Substitutions in a minibinder against a bacterial thioredoxin domain-containing protein

The target was a bacterial thioredoxin domain-containing protein.

Target sequence: MVRIDFFTKKDAEYSDYMRYIITNTLQEYGGEVTLNQIPENKATEEEISRYGIEVYPTIIVSGDNMDGFEKLEGMTRKADLINVMSMYDKK

Starting binder sequence: SIEIELIREAEKVAKDENITLEELKEARNKIEKRFKKEFKNLSEENRKKIEFYVDVLAAIESYKKAKQ

Modelled complex:
Amino acid sequence: MVRIDFFTKKDAEYSDYMRYIITNTLQEYGGEVTLNQIPENKATEEEISRYGIEVYPTIIVSGDNMDGFEKLEGMTRKADLINVMSMYDKK
Amino acid sequence: SIEIELIREAEKVAKDENITLEELKEARNKIEKRFKKEFKNLSEENRKKIEFYVDVLAAIESYKKAKQ
């Protein structure tokens, strides 16, 4: 199962735009996906340190049955998000 | 320059809270046509920005369509 952790910050230039892209992508994606939206004020120090969150927005893509994660920072194309999600969609 | 005009137009459309679905579709089509025509004259950075905004506009269309 694909996991998406979406780190946002109020007034970050592309956060609202990326939310549209993520929502649209999930509507078309044929696999199971868990979406966690994590505004800056809700992100734990452990999460920030684990993923190296430095800019907003940031998308972390991972899979329940796979090690590691992929980090997508800032302006992320729908096609790139889909490609990364497919890499982690293995059971 | 043409790069600035495309990016500025895309931003204006994305921020227009009162735009209709029909107006949004027309605006996106116009931006895409102009982007395709001018592709080789655009910097890599500006290509990425315009492509991103095209994805944004298409996603906003999907949202508005679902609200109908």

The structures and outcomes that follow were all computed, by predicting each complex and assessing its interface, and none was measured.

In the first round, p.Lys49His + p.Ser62Arg seemed, in the prediction, to strongly disfavor complex formation relative to the starting design. Both sites lay in the binder's third helix, where Lys49 had rested against target Met75 and Ser62 had hydrogen-bonded to target Asn24. The variant could not be placed reliably, so its new contacts were unknown. The start remained the working design.

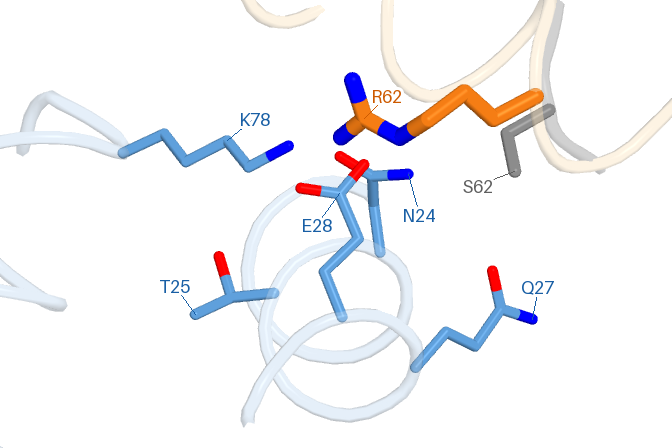
Here p.Ser62Arg is overlaid on the earlier pose near target Asn24, Gln27 and Glu28, with the old side chain gray, the new one orange and target residues blue. Only one of the repeated predictions is pictured each time, with dashes for its possible hydrogen bonds; only those that persist from model to model count as bonds in the text.

Consider next p.Asp55Glu + p.Ile60Val, which lowered predicted affinity sharply. Binder Asp55 had lain against target Ile21 and Arg77, forming a salt bridge with that arginine and a hydrogen bond to the target's Lys78 backbone. The longer glutamate kept those polar bonds but left Ile21, while Val60 still met target Tyr20. Binder Phe52 also came off Ile21, and binder Glu51 stopped packing against Arg77. Preserving the charge had not preserved the fit.

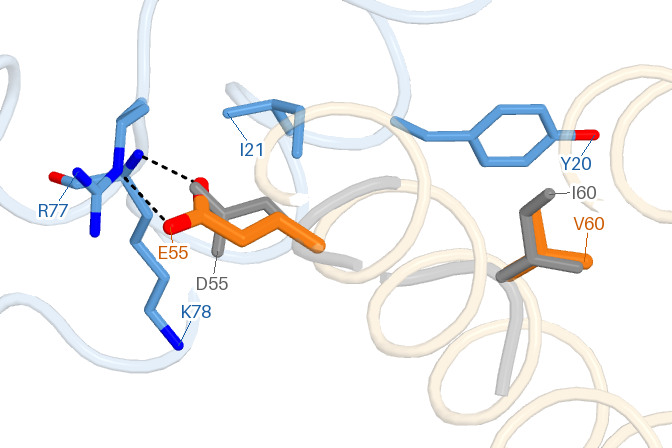
The substitutions p.Asp55Glu + p.Ile60Val are shown with target Tyr20, Ile21, Arg77 and Lys78.

With p.Lys15Arg + p.Glu51Gln + p.Asp55Glu, the binder was predicted to hold the target far more loosely. Arg15, in its first helix, gained a hydrogen bond to target Tyr17, which the lysine had only grazed. But neutral Gln51 offered target Arg77 just a hydrogen bond in place of a salt bridge and packing, and binder Glu55 and Ala59 lacked the earlier contacts with target Ile21. The losses presumably outweighed the gain.

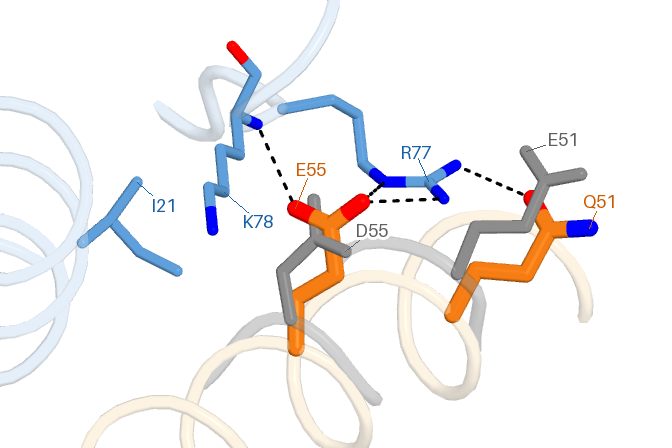
The substitutions p.Glu51Gln + p.Asp55Glu are shown with target Ile21, Arg77 and Lys78.

Predicted binding after p.Glu51Met + p.Asp55Lys was much weaker. These substitutions removed both acids that had paired with target Arg77 and put a positive charge in place of one. No dependable pose emerged, but lost attraction and added repulsion were a plausible explanation.

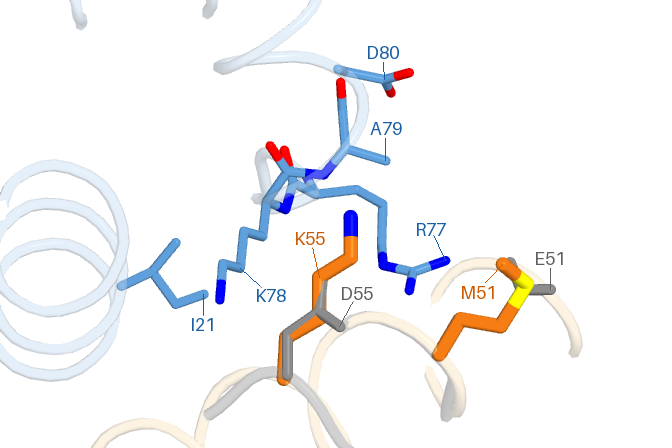
The substitutions p.Glu51Met + p.Asp55Lys are overlaid on the earlier pose near target Ile21, Arg77, Lys78 and Asp80.

As far as modelled binding went, p.Phe52Tyr + p.Ala59Lys was highly detrimental. Binder Phe52 had occupied a largely hydrophobic patch of target Tyr14, Tyr17, Ile21 and Met75, and binder Ala59 had sat against target Tyr20, Ile21 and Asn24. Burying a hydroxyl or fitting a long, charged chain into a methyl group's space could each be costly, though the variant's placement was too uncertain to tell.

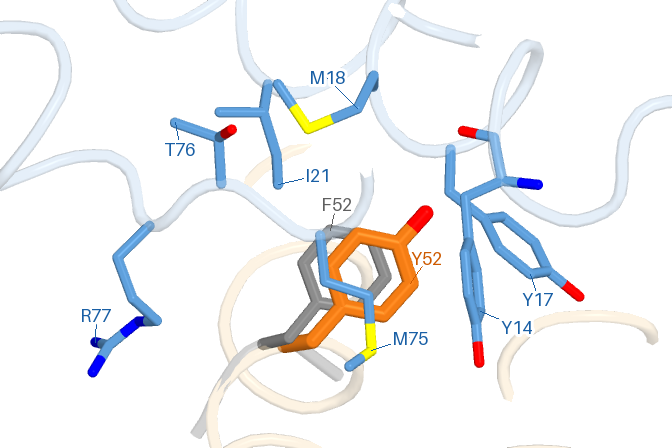
The substitution p.Phe52Tyr is overlaid on the earlier pose among target Tyr14, Tyr17, Ile21 and Met75.

The pair p.Asp55Glu + p.Ile60Ala likely made a far looser binder than the working design. This time Glu55 kept the aspartate's contacts, and Ala60 still reached target Tyr20. Binder Phe52, however, traded target Ile21 for Arg77, and binder Glu51 lost its packing on that arginine. Glutamate at 55 had repeatedly accompanied poorer packing around Ile21, though it was never tested alone.

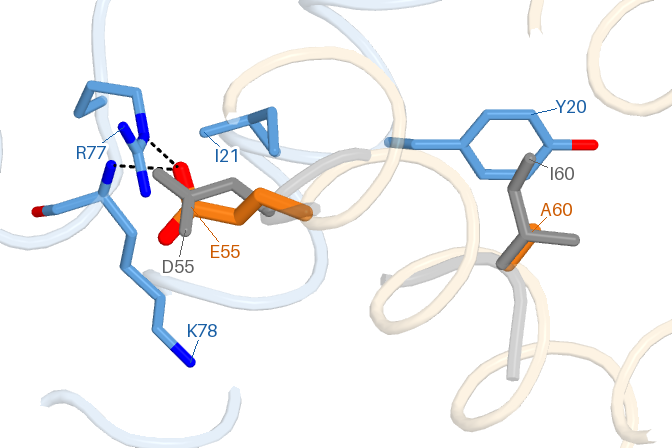
The substitutions p.Asp55Glu + p.Ile60Ala are shown with target Tyr20, Ile21, Arg77 and Lys78.

In the next round, p.Tyr53Phe + p.Asp55Asn + p.Ile60Arg appeared in the model to weigh heavily against complex formation. Binder Phe53 and Arg60 kept the contacts with target Tyr17 and Tyr20, respectively. Asn55, similar to aspartate in shape but uncharged, only brushed target Ile21, Arg77 and Lys78, suggesting that the charge helped seat this side chain. Binder Ala59 also withdrew from Ile21, and binder Tyr63 from Tyr20.

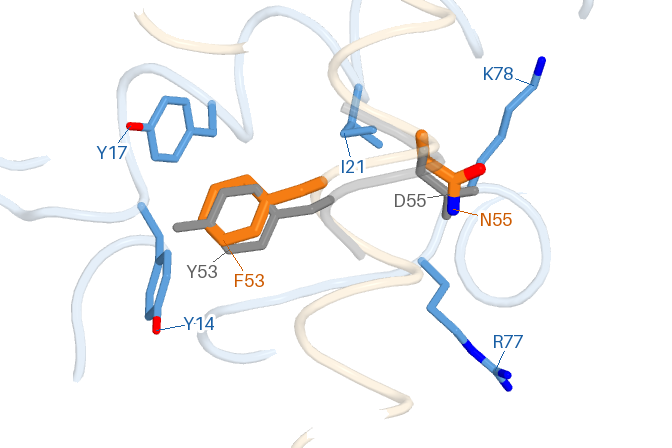
The substitutions p.Tyr53Phe + p.Asp55Asn are shown with target Tyr14, Tyr17, Ile21, Arg77 and Lys78.

Then came p.Phe52Met + p.Ser62Asp, and computed affinity fell steeply. A flexible chain replaced the binder's ring in the hydrophobic patch, and an acid replaced the serine bonded to target Asn24. Methionine may have filled the patch less well, but with no trustworthy pose, neither substitution could be singled out.

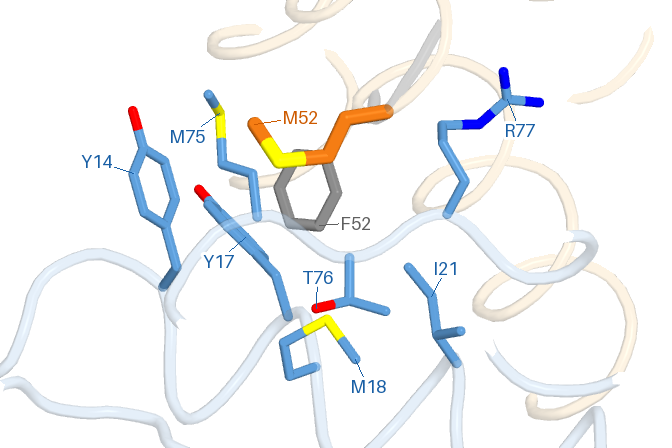
The substitution p.Phe52Met is overlaid on the earlier pose among target Tyr14, Tyr17, Ile21 and Met75.

Carrying p.Glu51Tyr + p.Val56Trp + p.Ala59Thr, the binder was expected to attach much more loosely. Binder Val56 had fitted against target Tyr17 and Ile21, one helical turn from Ala59. Enlarging both may have held the helices apart, while Tyr51 gave up a charge facing target Arg77. The prediction settled on no convincing arrangement.

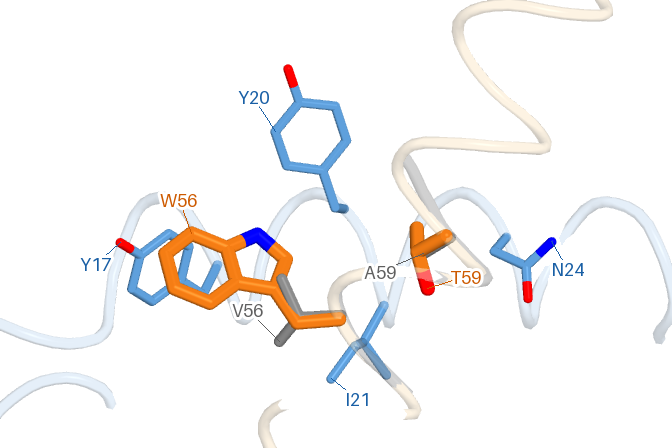
The substitutions p.Val56Trp + p.Ala59Thr are overlaid on the earlier pose near target Tyr17, Tyr20, Ile21 and Asn24.

Binding after p.Glu51Asp + p.Ala59Met was computed to be far weaker, again without a reliable pose. Binder Asp51 retained its charge but had less reach toward target Arg77, and Met59 added bulk where alanine had nestled against the target helix. Crowding at 59 would fit the lysine and threonine results too.

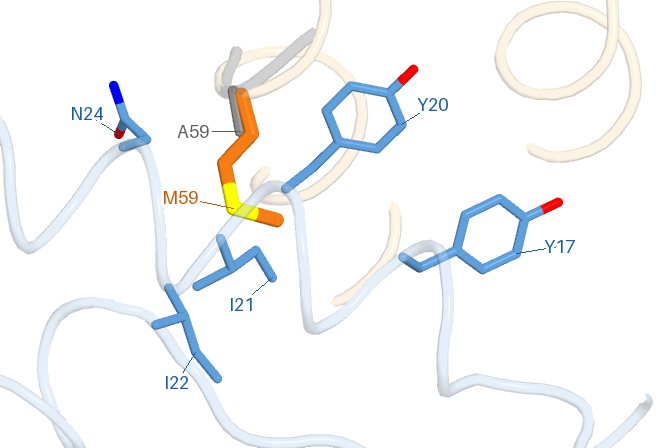
The substitution p.Ala59Met is overlaid on the earlier pose near target Tyr20, Ile21 and Asn24.

For predicted binding, p.Val13Ile + p.Asn29Lys was roughly neutral. These positions, in the binder's first and second helices, made no lasting contact with the target before or after, which probably explained the small effect. The starting sequence was still the working design.

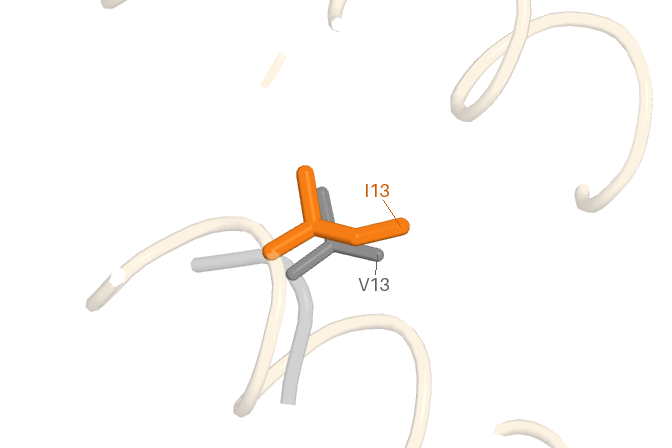
The substitution p.Val13Ile is shown, with no target residue near enough to draw.

The pair p.Leu42Met + p.Asn46Asp likely made a tighter binder. Neither position, one in a binder loop and the other early in the third helix, touched the target steadily in either form. Elsewhere, binder Lys15 gained a salt bridge to target Glu13, and binder Lys48 and Phe52 gained packing against target Arg77 and Thr76, respectively. Yet binder Asp55 lost its salt bridge and packing with Arg77, and binder Ala59 left target Ile21. The helix may have been subtly repositioned, but these mixed changes did not clearly explain the gain. Both substitutions entered the working design.

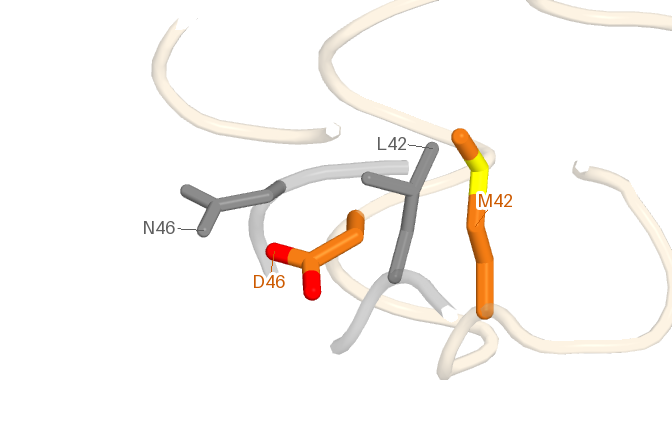
The substitutions p.Leu42Met + p.Asn46Asp are shown, with no target residue near enough to draw.

Relative to that new working design, p.Lys15Glu + p.Ala59Pro was predicted to strongly disfavor the complex. The first reversed the charge of the binder residue paired with target Glu13. The second put proline, which cannot donate a helical hydrogen bond, opposite target Tyr20 and Asn24. Either might have explained why no firm pose was found.

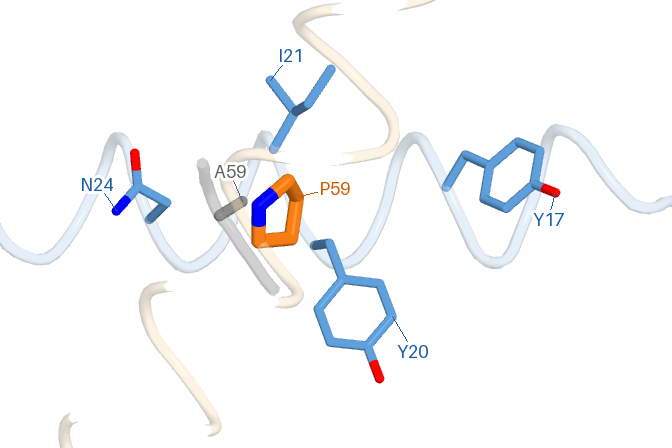
The substitution p.Ala59Pro is overlaid on the earlier pose near target Tyr20, Ile21 and Asn24.

Take p.Lys15Arg + p.Glu51Asp + p.Phe52Leu, which greatly lowered modelled affinity. Binder Phe52 had by now been touching target Tyr17, Met18, Ile21, Met75 and Thr76, a surface that leucine might cover poorly. Positions 15 and 51 kept their charges but changed their reach toward target Glu13 and Arg77. The variant's own contacts could not be established.

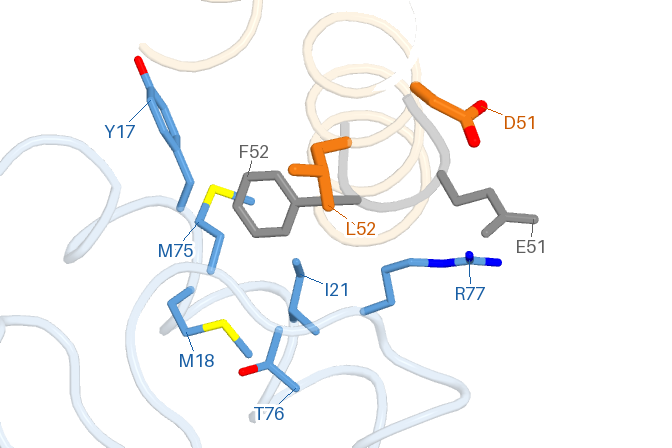
The substitutions p.Glu51Asp + p.Phe52Leu are shown with target Tyr17, Ile21, Met75 and Arg77.

With p.Lys48Arg + p.Ile60Pro, the predicted hold on the target was much looser. Binder Arg48, like the lysine, pressed a positive charge against target Arg77. Pro60 shifted from target Tyr20 to Asn24, and binder Tyr63 lost Tyr20 as well, as might happen if proline distorted the helix.

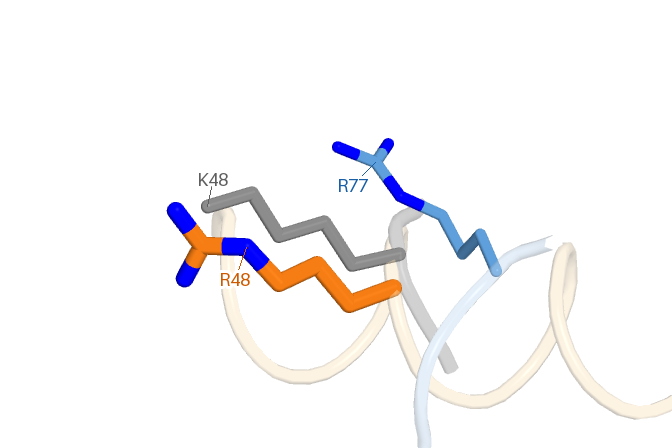
The substitution p.Lys48Arg is shown beside target Arg77.

Predicted binding after p.Lys48His + p.Phe52Trp + p.Tyr63Leu was stronger. Binder His48, probably mostly neutral, removed the like-charge pairing with target Arg77 while still lying against it, and added packing and a backbone hydrogen bond with target Met75. Trp52 kept the phenylalanine's contacts, reached target Tyr14 and hydrogen-bonded to the target's Thr76 backbone, as suits a broad ring with an NH donor. Leu63 met target Thr23 as well as Tyr20.

Around them, binder Lys49 gained a hydrogen bond to target Tyr14, and binder Asp55 recovered its salt bridge and packing with Arg77. Asp55 lost packing against target Lys78, and the bridge from binder Lys15 to target Glu13 disappeared. The credit could not be divided among the three substitutions, and all were carried forward.

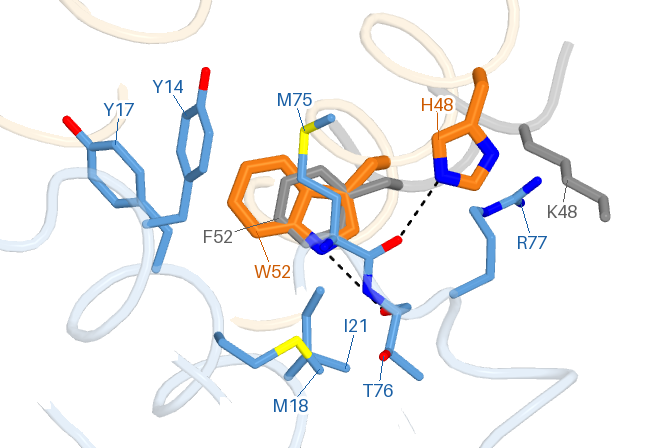
The substitutions p.Lys48His + p.Phe52Trp are shown with target Tyr14, Tyr17, Met75, Thr76 and Arg77.

As for p.Glu11Leu + p.Leu63Thr, it was detrimental to computed binding. Leu11, in the binder's first helix, removed a negative charge near target Glu13 and settled against target Tyr17, both seemingly useful. But the smaller, polar Thr63 left target Thr23 and scarcely reached Tyr20. Binder His48 also lost its packing on target Met75, and binder Lys49 its bond to target Tyr14. Those losses apparently mattered more, and the working design stayed unchanged.

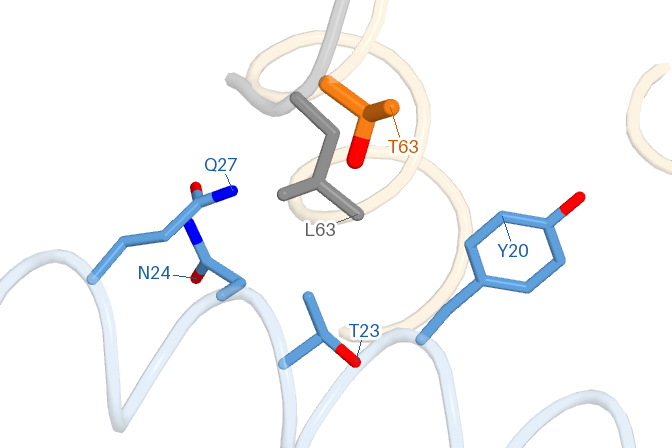
The substitution p.Leu63Thr is shown with target Tyr20, Thr23, Asn24 and Gln27.

The pair p.Asp55Gln + p.Ala66Gln likely made a far looser binder. Gln66, near the end of the binder's third helix, turned a glancing contact with target Gln27 into a hydrogen bond. Gln55 kept the bond to the target's Lys78 backbone but lost target Ile21 and Arg77, and binder Glu51 let go of that arginine too. A peripheral hydrogen bond seemed a poor exchange for the salt bridges.

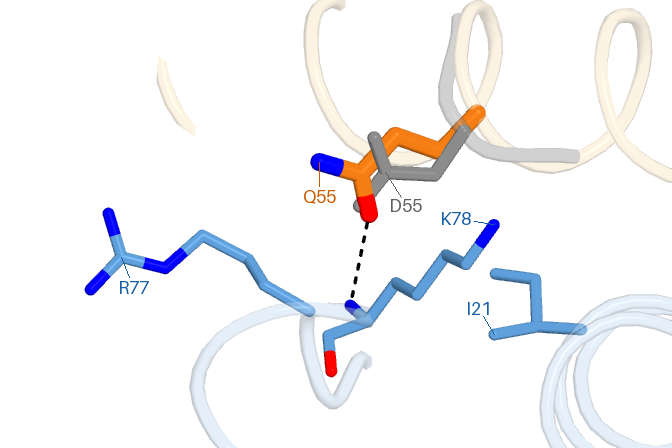
The substitution p.Asp55Gln is shown with target Ile21, Arg77 and Lys78.

The best design overall thus carried p.Leu42Met + p.Asn46Asp + p.Lys48His + p.Phe52Trp + p.Tyr63Leu. It was predicted to bind far better than the start, with a confidently modelled interface.

Final binder sequence: SIEIELIREAEKVAKDENITLEELKEARNKIEKRFKKEFKNMSEEDRHKIEWYVDVLAAIESLKKAKQ

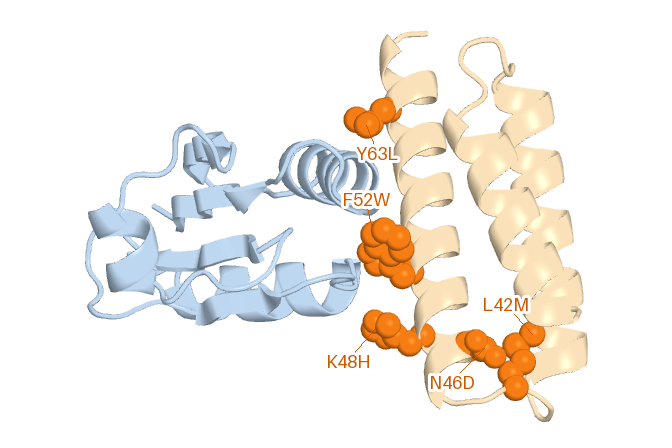
The final complex is shown with the target pale blue, the binder pale orange and side chains differing from the start as orange spheres.

What the predictions favored against this target was a closely fitted third helix, although no substitution was tested alone. At binder position 52 they favored a large aromatic, best of all tryptophan, covering the patch around target Tyr17, Ile21 and Met75 and bonding to the Thr76 backbone. Facing target Arg77, they favored glutamate at 51, aspartate at 55 and histidine rather than a positive charge at 48. Along the target helix, they favored compact Val56 and Ala59, hydrophobic Ile60 and Leu63 against target Tyr20, and Ser62 bonded to target Asn24. Binder Lys49 and Tyr53 added contacts with target Tyr14 and Tyr17, while Met42 and Asp46 seemed to help indirectly.

The predictions argued against changing the length or charge of the binder's two acids facing Arg77, adding bulk at 56 or 59, shrinking 52, 60 or 63, and putting proline in the contact helix. New contacts at the edge did not make up for disturbing this center.